User: The target is an XRE family transcriptional regulator from Bacillota, possibly just one domain of it.

Target sequence: MRINMIKRRKELGLTQKDIAKKINKGRSTYASYEVGTISPSLKTSLLLKKILNSDDDIFLDTNVTQNDYKII

Starting nanobody, numbered sequentially: QVQLQESGGGLVQAGGSLRLSCAASGRTSSLFSMGWFRQAPGKEREFVATVLLSVNLLVYADFVKGRFTLSRDNAKNMVYLQMNSLKPEDTAVYYCGARSKKLNVRDPEYMEYWGQGTQVTVSS

Backbone model:
Amino acid sequence: MRINMIKRRKELGLTQKDIAKKINKGRSTYASYEVGTISPSLKTSLLLKKILNSDDDIFLDTNVTQNDYKII
Amino acid sequence: QVQLQESGGGLVQAGGSLRLSCAASGRTSSLFSMGWFRQAPGKEREFVATVLLSVNLLVYADFVKGRFTLSRDNAKNMVYLQMNSLKPEDTAVYYCGARSKKLNVRDPEYMEYWGQGTQVTVSS
Repeated sequence: MRINMIKRRKELGLTQKDIAKKINKGRSTYASYEVGTISPSLKTSLLLKKILNSDDDIFLDTNVTQNDYKII
Repeated sequence: QVQLQESGGGLVQAGGSLRLSCAASGRTSSLFSMGWFRQAPGKEREFVATVLLSVNLLVYADFVKGRFTLSRDNAKNMVYLQMNSLKPEDTAVYYCGARSKKLNVRDPEYMEYWGQGTQVTVSS
């Protein structure tokens, strides 16, 4: 769970669909980024930081050791 | 230090169309979002549509259902709301809102700047 990503999106009043459309992905793909089951590419990660207007902590997972820093 | 000026309101029959414009002037480079809200008599101001300016991300209220389209002209600091398939329940004063704070874009209480509003009246 990337709880900070979820919280920040909700703070801005954005839906998963709003973000998915902007990053040119399916809603389910973006939802998987929030759950932490997959990691976005470097390009998608940089765009997500710009959209959510946040630092790298949006990629932190509740399982900090394995999913937080998949820089691909 | 941002001024907003709406235009394009009027009287239109149900099923008709109007295009609202919002011109922003002053210190516009610090703005996070610009968008449209509306207020019918006896009701609170409600979210219609907004754009996150740095990323050009468009957000719409659920009741819009594709009937309204938000667009912008970056060079002129203009935001437009094309309203199609208008219904009597769309009758309201439409306000342009803008802000620099990076908070909920759907909540009118977070808007820092408002225009004076433009009346849209849809007759049956």

Model: All structures and effects here are predictions, with no binding measurements behind them.

User: The first round edits the binder with L57->N, L58->F, L103->F and R106->Y. L57 rests against target K22 and I51, while L58 and L103 only graze the target. R106 lies against target G13, hydrogen-bonds to its backbone and forms a salt bridge with D18. What happens?

Model: Computed binding goes down sharply, and no reliable pose emerges. Losing both a greasy contact and a charge pair is a plausible cause. The starting design remains the baseline.

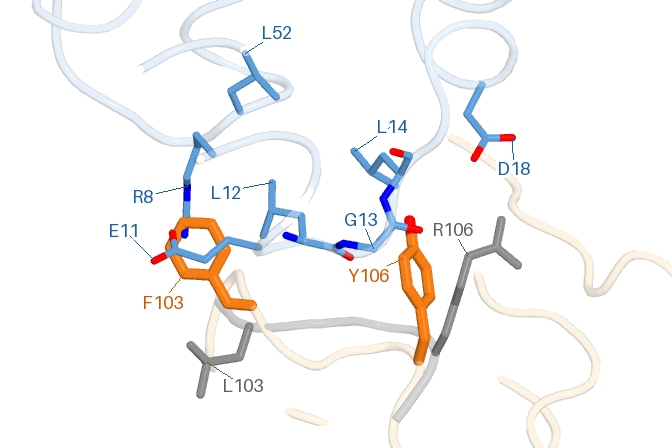
R106->Y and L103->F are overlaid on the baseline pose near target E11, L12, G13 and D18, with old side chains gray, new ones orange and target residues blue. Each close-up shows one of several predicted models, with close polar atoms joined by dashes; the text goes by what most predictions agree on, which may be fewer bonds.

User: What about L57->A with L103->Q? L57 covers target K22 and I51, and L103 brushes E11 and L12.

Model: The predicted effect is strongly negative, with no dependable placement. Alanine is probably too short to cover I51 and the hydrocarbon stem of K22, though the other edit may contribute.

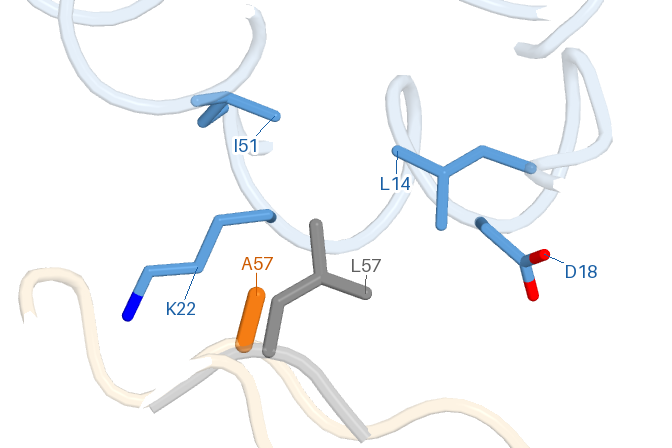
L57->A is shown with target L14, D18, K22 and I51.

User: Next come L52->K, S54->R and L58->F. In CDR2, binder L52 sits against target L14, S54 makes a backbone hydrogen bond to K50, and L58 grazes D18.

Model: Computed binding falls a long way. K52 hydrogen-bonds to target N53 and the backbones of K50 and I51, while R54 and F58 make only glancing contact. Binder L57 now reaches L14, and K102 loses its bond to N53. The new polar bonds may not repay the cost of burying a charge.

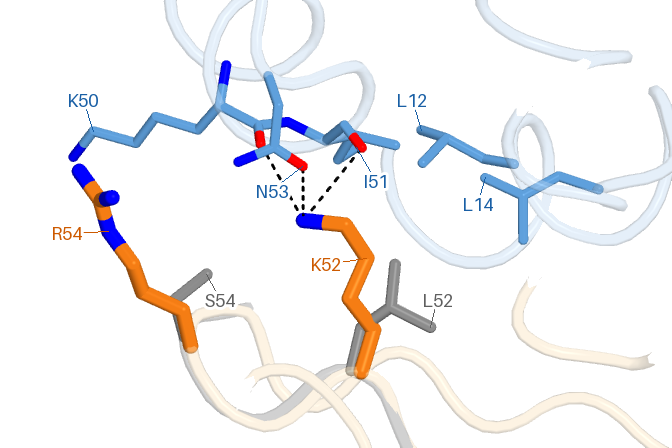
L52->K and S54->R appear with target L14, K50, I51 and N53.

User: And S54->W, N56->Q, L57->Y and N104->D? Binder S54 bonds to target K50, N56 skims K22, and L57 covers K22 and I51. N104 lies against L12 and bonds backbone to backbone with E11.

Model: The predicted effect is heavily negative, and the pose is uncertain. Two large rings may crowd CDR2, and aspartate may be repelled by target E11.

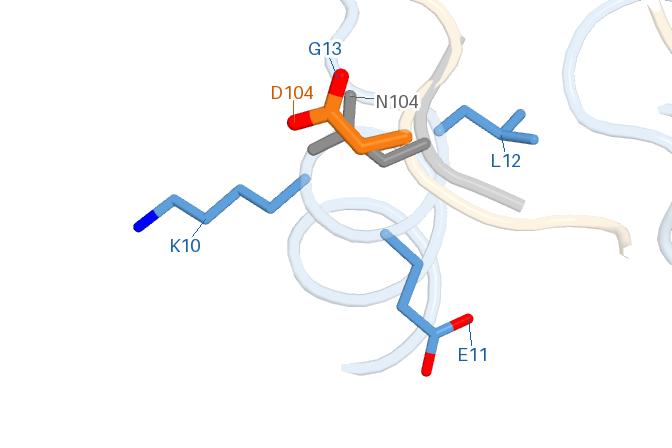
N104->D is drawn beside target K10, E11, L12 and G13.

User: How does S54->R fare with V55->P? Besides the S54 bond to target K50, this involves V55, which leans on K50 and I51 and makes a backbone hydrogen bond to K22.

Model: Computed binding goes down. P55 retains valine's contacts and also presses against K22, and binder N56 gains a backbone bond there. R54 finds no lasting partner, so the lost K50 bond may be the cost.

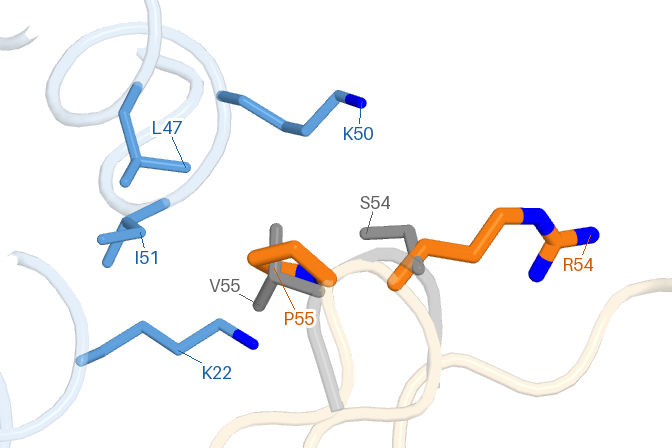
V55->P and S54->R are shown with target K22, K50 and I51.

User: Now take L52->M, K102->R, N104->Y and R106->H. Binder L52 meets target L14, N104 holds E11 and L12, and R106 holds G13 and D18. K102 rests on N53, hydrogen-bonds to it, and makes a backbone bond to R8.

Model: The result is a large drop in computed binding, without a trustworthy pose. Histidine is shorter than arginine and mostly neutral, so it probably cannot replace the D18 salt bridge.

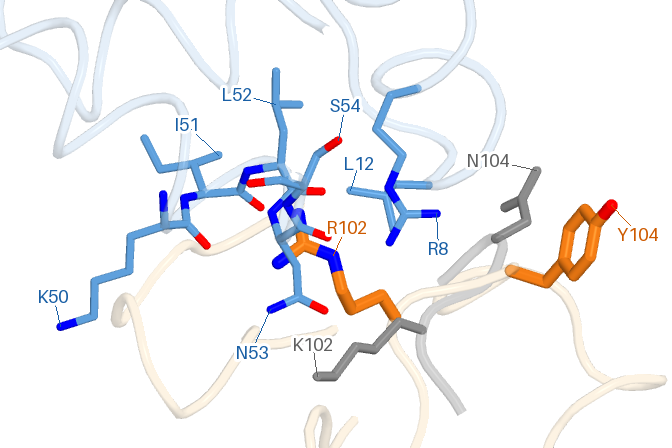
K102->R and N104->Y are overlaid on the baseline pose near target R8, L12 and N53.

User: What do L52->F and R106->N do? The leucine contacts target L14, and the arginine bridges G13 and D18.

Model: They have a strongly negative predicted effect and leave the docking unresolved. Asparagine lacks arginine's reach and charge, and phenylalanine may be too bulky beside L14.

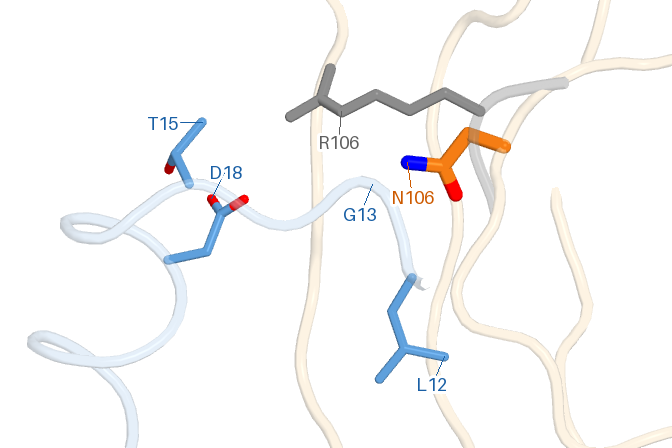
R106->N is overlaid on the baseline pose near target G13, T15 and D18.

User: And V55->T with L57->Q? Together the old residues cover target K22, K50 and I51.

Model: Computed binding goes down steeply, with no convincing pose. Both edits roughly preserve size while adding polarity, which suggests this patch needs hydrophobic partners.

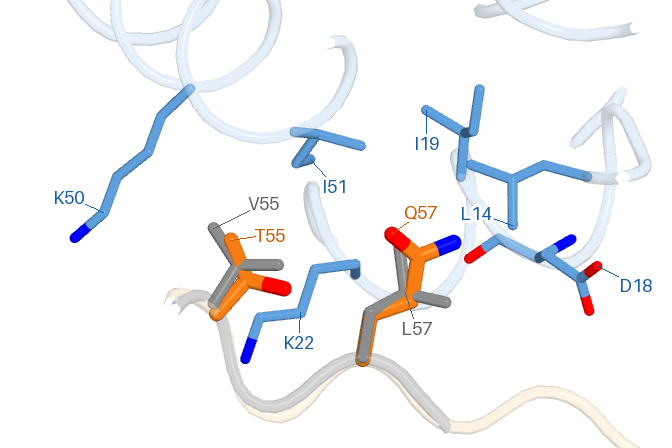
L57->Q and V55->T are overlaid on the baseline pose near target K22, K50 and I51.

User: Next are F32->Y in CDR1 and K102->P in CDR3. F32 lies against target L12, and K102 bonds to R8 and N53.

Model: The predicted effect is positive, and this becomes the baseline. Y32 only brushes L12 and I51. P102 stays against N53 but gives up both hydrogen bonds, and binder L52 eases off L14. These thinner contacts do not explain the gain. Proline may stiffen the loop helpfully, but neither edit is tested alone.

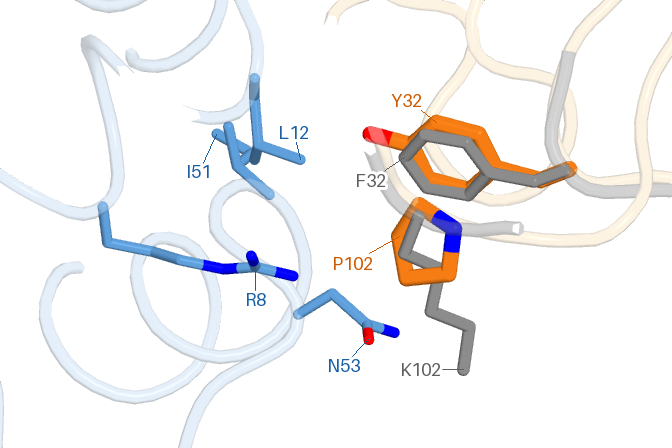
K102->P and F32->Y appear with target R8, L12, I51 and N53.

User: On that baseline, what about N56->D, S100->L, L103->R and E112->D? N56 skims target K22, L103 skims E11 and L12, and the other two have no lasting contact.

Model: Computed binding goes up, and all four edits carry forward. D56 makes a backbone hydrogen bond to K22, R103 still only skims the target, and L100 and D112 stay clear. An acid near K22 and a base near E11 may give favorable electrostatics, although neither forms a salt bridge.

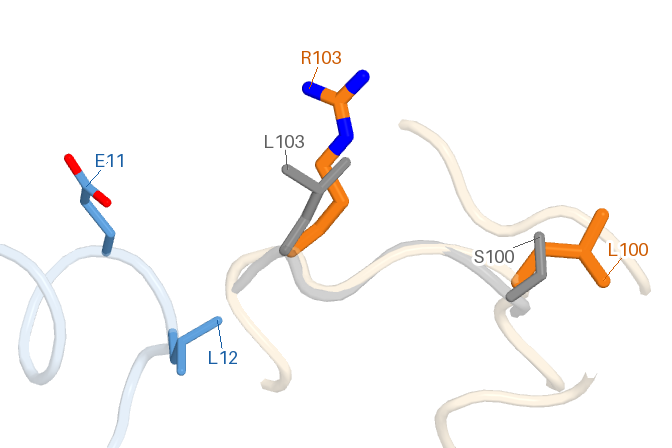
L103->R and S100->L are shown with target E11 and L12.

User: Now consider L52->W, V55->E, N104->S and R106->T. In this baseline, binder L52 rests on target L14, V55 on K50 and I51, N104 on L12, and R106 pairs with D18.

Model: The predicted effect is severely negative, and no pose is credible. The edits put a charge against hydrophobic I51, add bulk beside L14 and remove the salt bridge, any of which could be responsible.

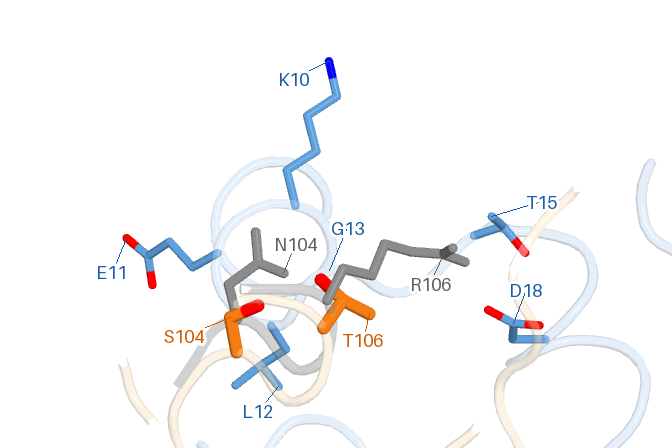
N104->S and R106->T are overlaid on the baseline pose near target E11, L12, G13 and D18.

User: How about Y32->R and L52->I? Y32 grazes target L12, and binder L52 sits on L14.

Model: Computed binding goes down markedly. I52 keeps the L14 contact, L57 joins it, and R103 gains a salt bridge with target E11. However, R32 has no stable partner, P102 leaves N53, and N104 stops resting on L12. The aromatic ring may have been supporting CDR3.

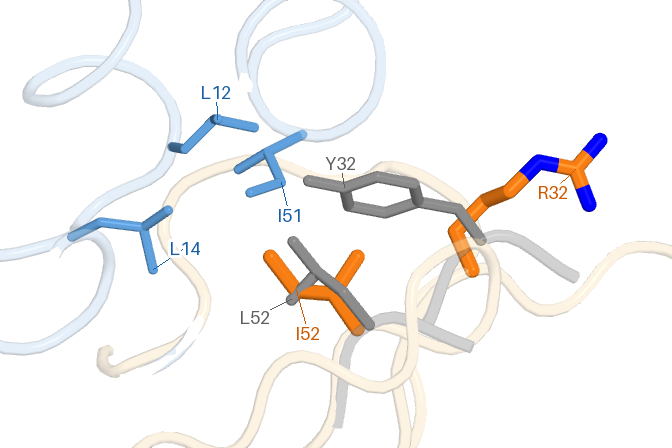
L52->I and Y32->R are drawn with target L12, L14 and I51.

User: What follows from L58->Y and R106->Y? L58 only brushes target D18, whereas R106 pairs with it and bonds to G13.

Model: A large negative effect is predicted. Y58 brushes D18 just as leucine does, but Y106 merely skims G13, with neither the hydrogen bond nor the salt bridge. That points to the lost arginine as the likelier cause.

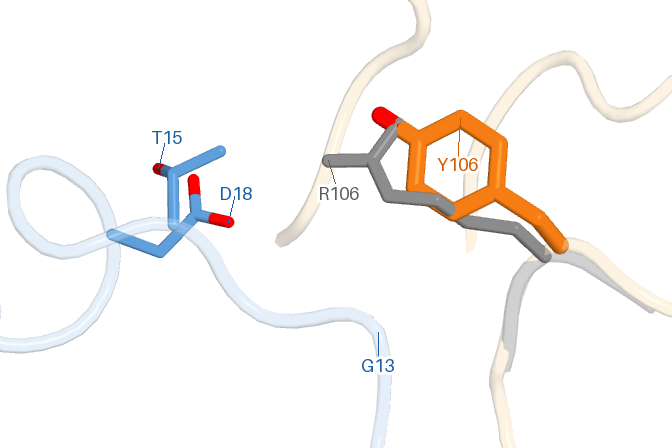
R106->Y is shown with target G13, T15 and D18.

User: Next are D56->Y, N104->M and V105->I. These binder residues make backbone hydrogen bonds to target K22, E11 and L12, respectively, and N104 also rests on L12.

Model: Computed binding drops substantially. All three bonds survive, M104 adds a backbone bond to L12, and I105 reaches G13. Binder Y32 also settles on L12, and P102 bonds to R8. The contacts do not account for the decline.

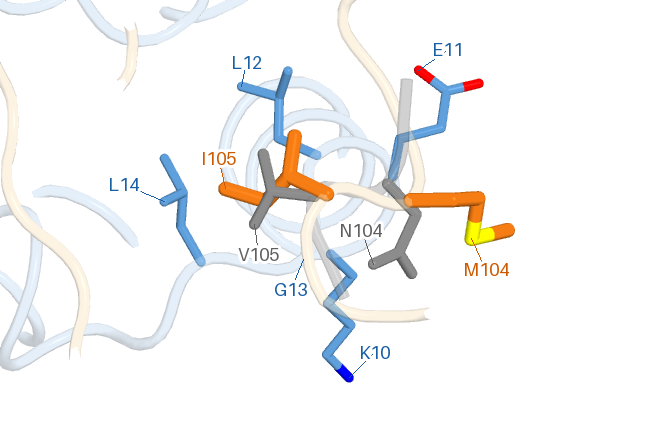
N104->M and V105->I appear with target E11, L12, G13 and L14.

User: And L52->F, D56->S, R103->K and N104->H? Binder L52 touches target L14, D56 bonds to K22, R103 grazes E11 and L12, and N104 holds both.

Model: The predicted effect is sharply negative. F52, K103 and H104 keep the old contacts, with H104 adding G13, but S56 loses the K22 bond. Binder L57 shifts from I51 to L14, and R106 no longer lies against G13. The larger rings may be displacing these neighbors.

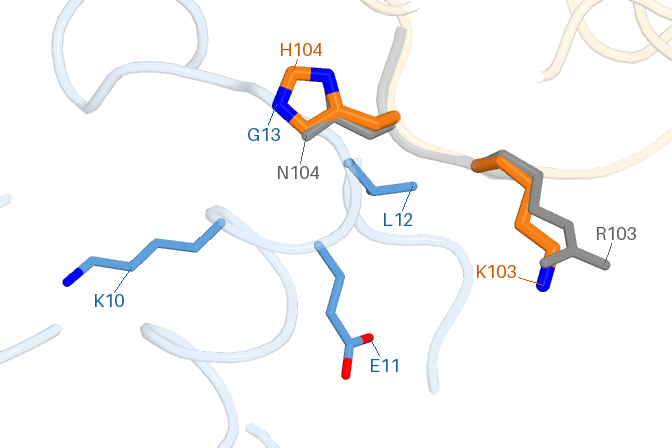
N104->H and R103->K are shown with target E11, L12 and G13.

User: What about V55->F and P102->S? V55 bonds to target K22 and leans on K50 and I51, while P102 rests on N53.

Model: Computed binding goes far down. F55 makes the same contacts as valine, and S102 trades N53 for a hydrogen bond to R8. A looser CDR3 or a tight fit for the ring could be the reason, but the contacts leave this open.

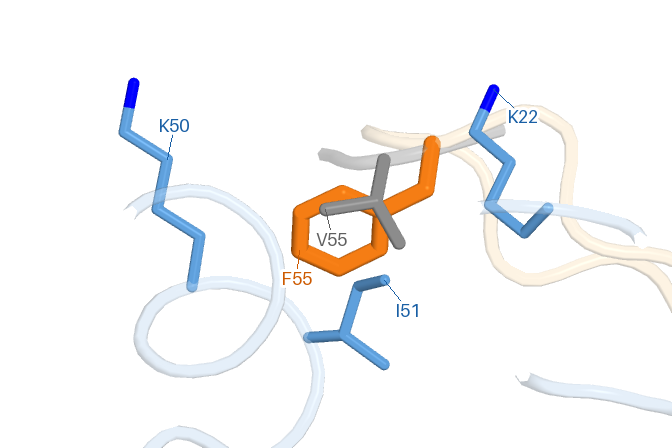
V55->F is drawn with target K22, K50 and I51.

User: Now take L52->I, R99->A and Y110->N. Binder L52 sits on target L14, and the other two have no persistent target contact.

Model: Computed binding goes up, making this the baseline. I52 keeps the L14 contact, and A99 and N110 stay off the target, so the contacts show no clear cause. The outer edits may affect loop shape. L52->I also accompanied Y32->R, which now looks the likelier culprit in that round.

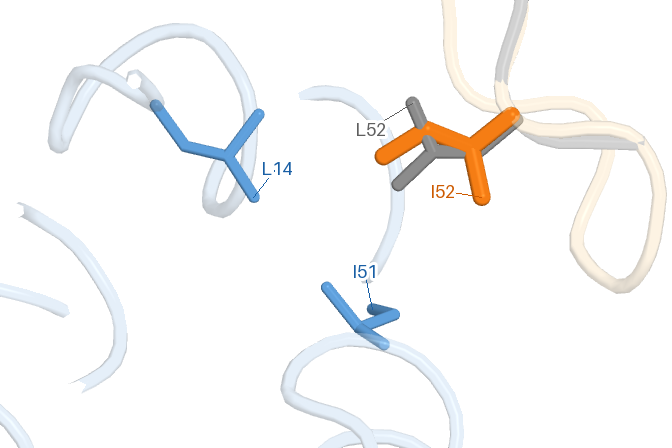
L52->I is shown with target L14 and I51.

User: How do Y32->S, V55->A, L57->I and P102->E fare? Y32 grazes target L12, V55 covers K50 and I51, L57 covers K22 and I51, and P102 meets N53.

Model: Their predicted effect is strongly negative. E102 gains a salt bridge with R8 and a hydrogen bond to N53, and I57 adds L14. But S32 loses contact, A55 no longer reaches K50, and binder V59 leaves D18. The new polar bonds apparently cannot offset the lost packing or proline's rigidity.

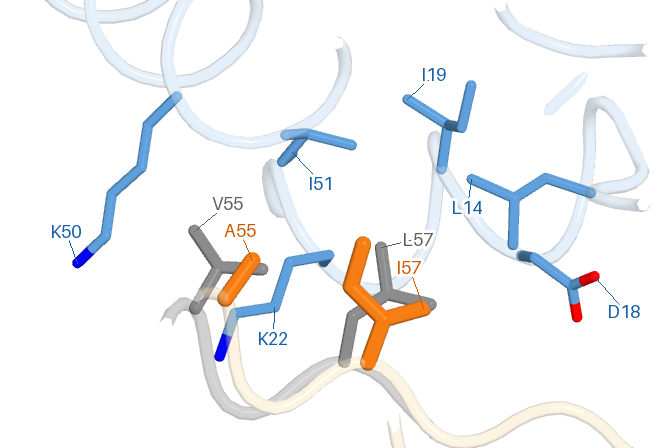
L57->I and V55->A appear with target L14, K22, K50 and I51.

User: And Y32->M, I52->L and R106->S? Y32 brushes target L12, I52 rests on L14, and R106 holds G13 and D18.

Model: Computed binding goes down by a wide margin. Binder L52 keeps L14, M32 only skims N53, and P102 gains a backbone bond to R8. S106 has no lasting contact, so the missing arginine is again the likeliest cause.

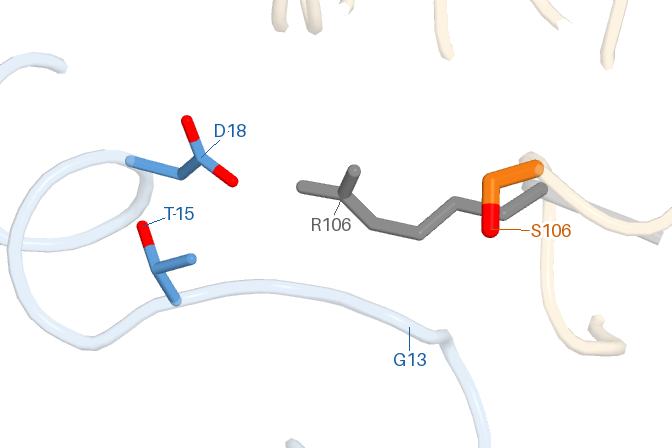
R106->S is drawn with target G13, T15 and D18.

User: Which design comes out best, and what does this target want from a binder?

Model: The best combines F32->Y, L52->I, N56->D, R99->A, S100->L, K102->P, L103->R, Y110->N and E112->D. Its computed binding is far above that of the start, and its interface is predicted with confidence.

Final sequence: QVQLQESGGGLVQAGGSLRLSCAASGRTSSLYSMGWFRQAPGKEREFVATVILSVDLLVYADFVKGRFTLSRDNAKNMVYLQMNSLKPEDTAVYYCGAALKPRNVRDPENMDYWGQGTQVTVSS

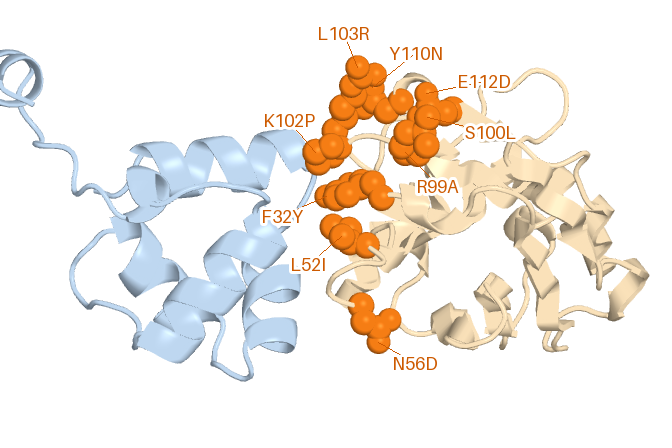
The whole final complex shows the target in pale blue, the binder in pale orange and the side chains that differ from the start as orange spheres.

The predictions favor medium-sized aliphatic side chains in CDR2: isoleucine or leucine at 52 against target L14, V55 against K50 and I51, L57 against K22 and I51, and V59 beside D18. In CDR3, they favor N104 and V105 pairing with the backbone of target E11 and L12, and R106 bonding to G13 and D18. Every variant that replaces this arginine has much lower computed binding.

Around that core, the favored designs have an aromatic residue at binder position 32, proline at 102 against target N53, and D56 and R103 near opposite charges. Since edits always come in groups, these individual preferences are inferences.

The predictions argue against polar or charged residues at 52, 55 and 57, large rings at those positions or at 104, and shrinking 55 or 57 to alanine. They favor preserving the core and varying its edges, since extra hydrogen bonds or salt bridges do not make up for a disturbed fit here.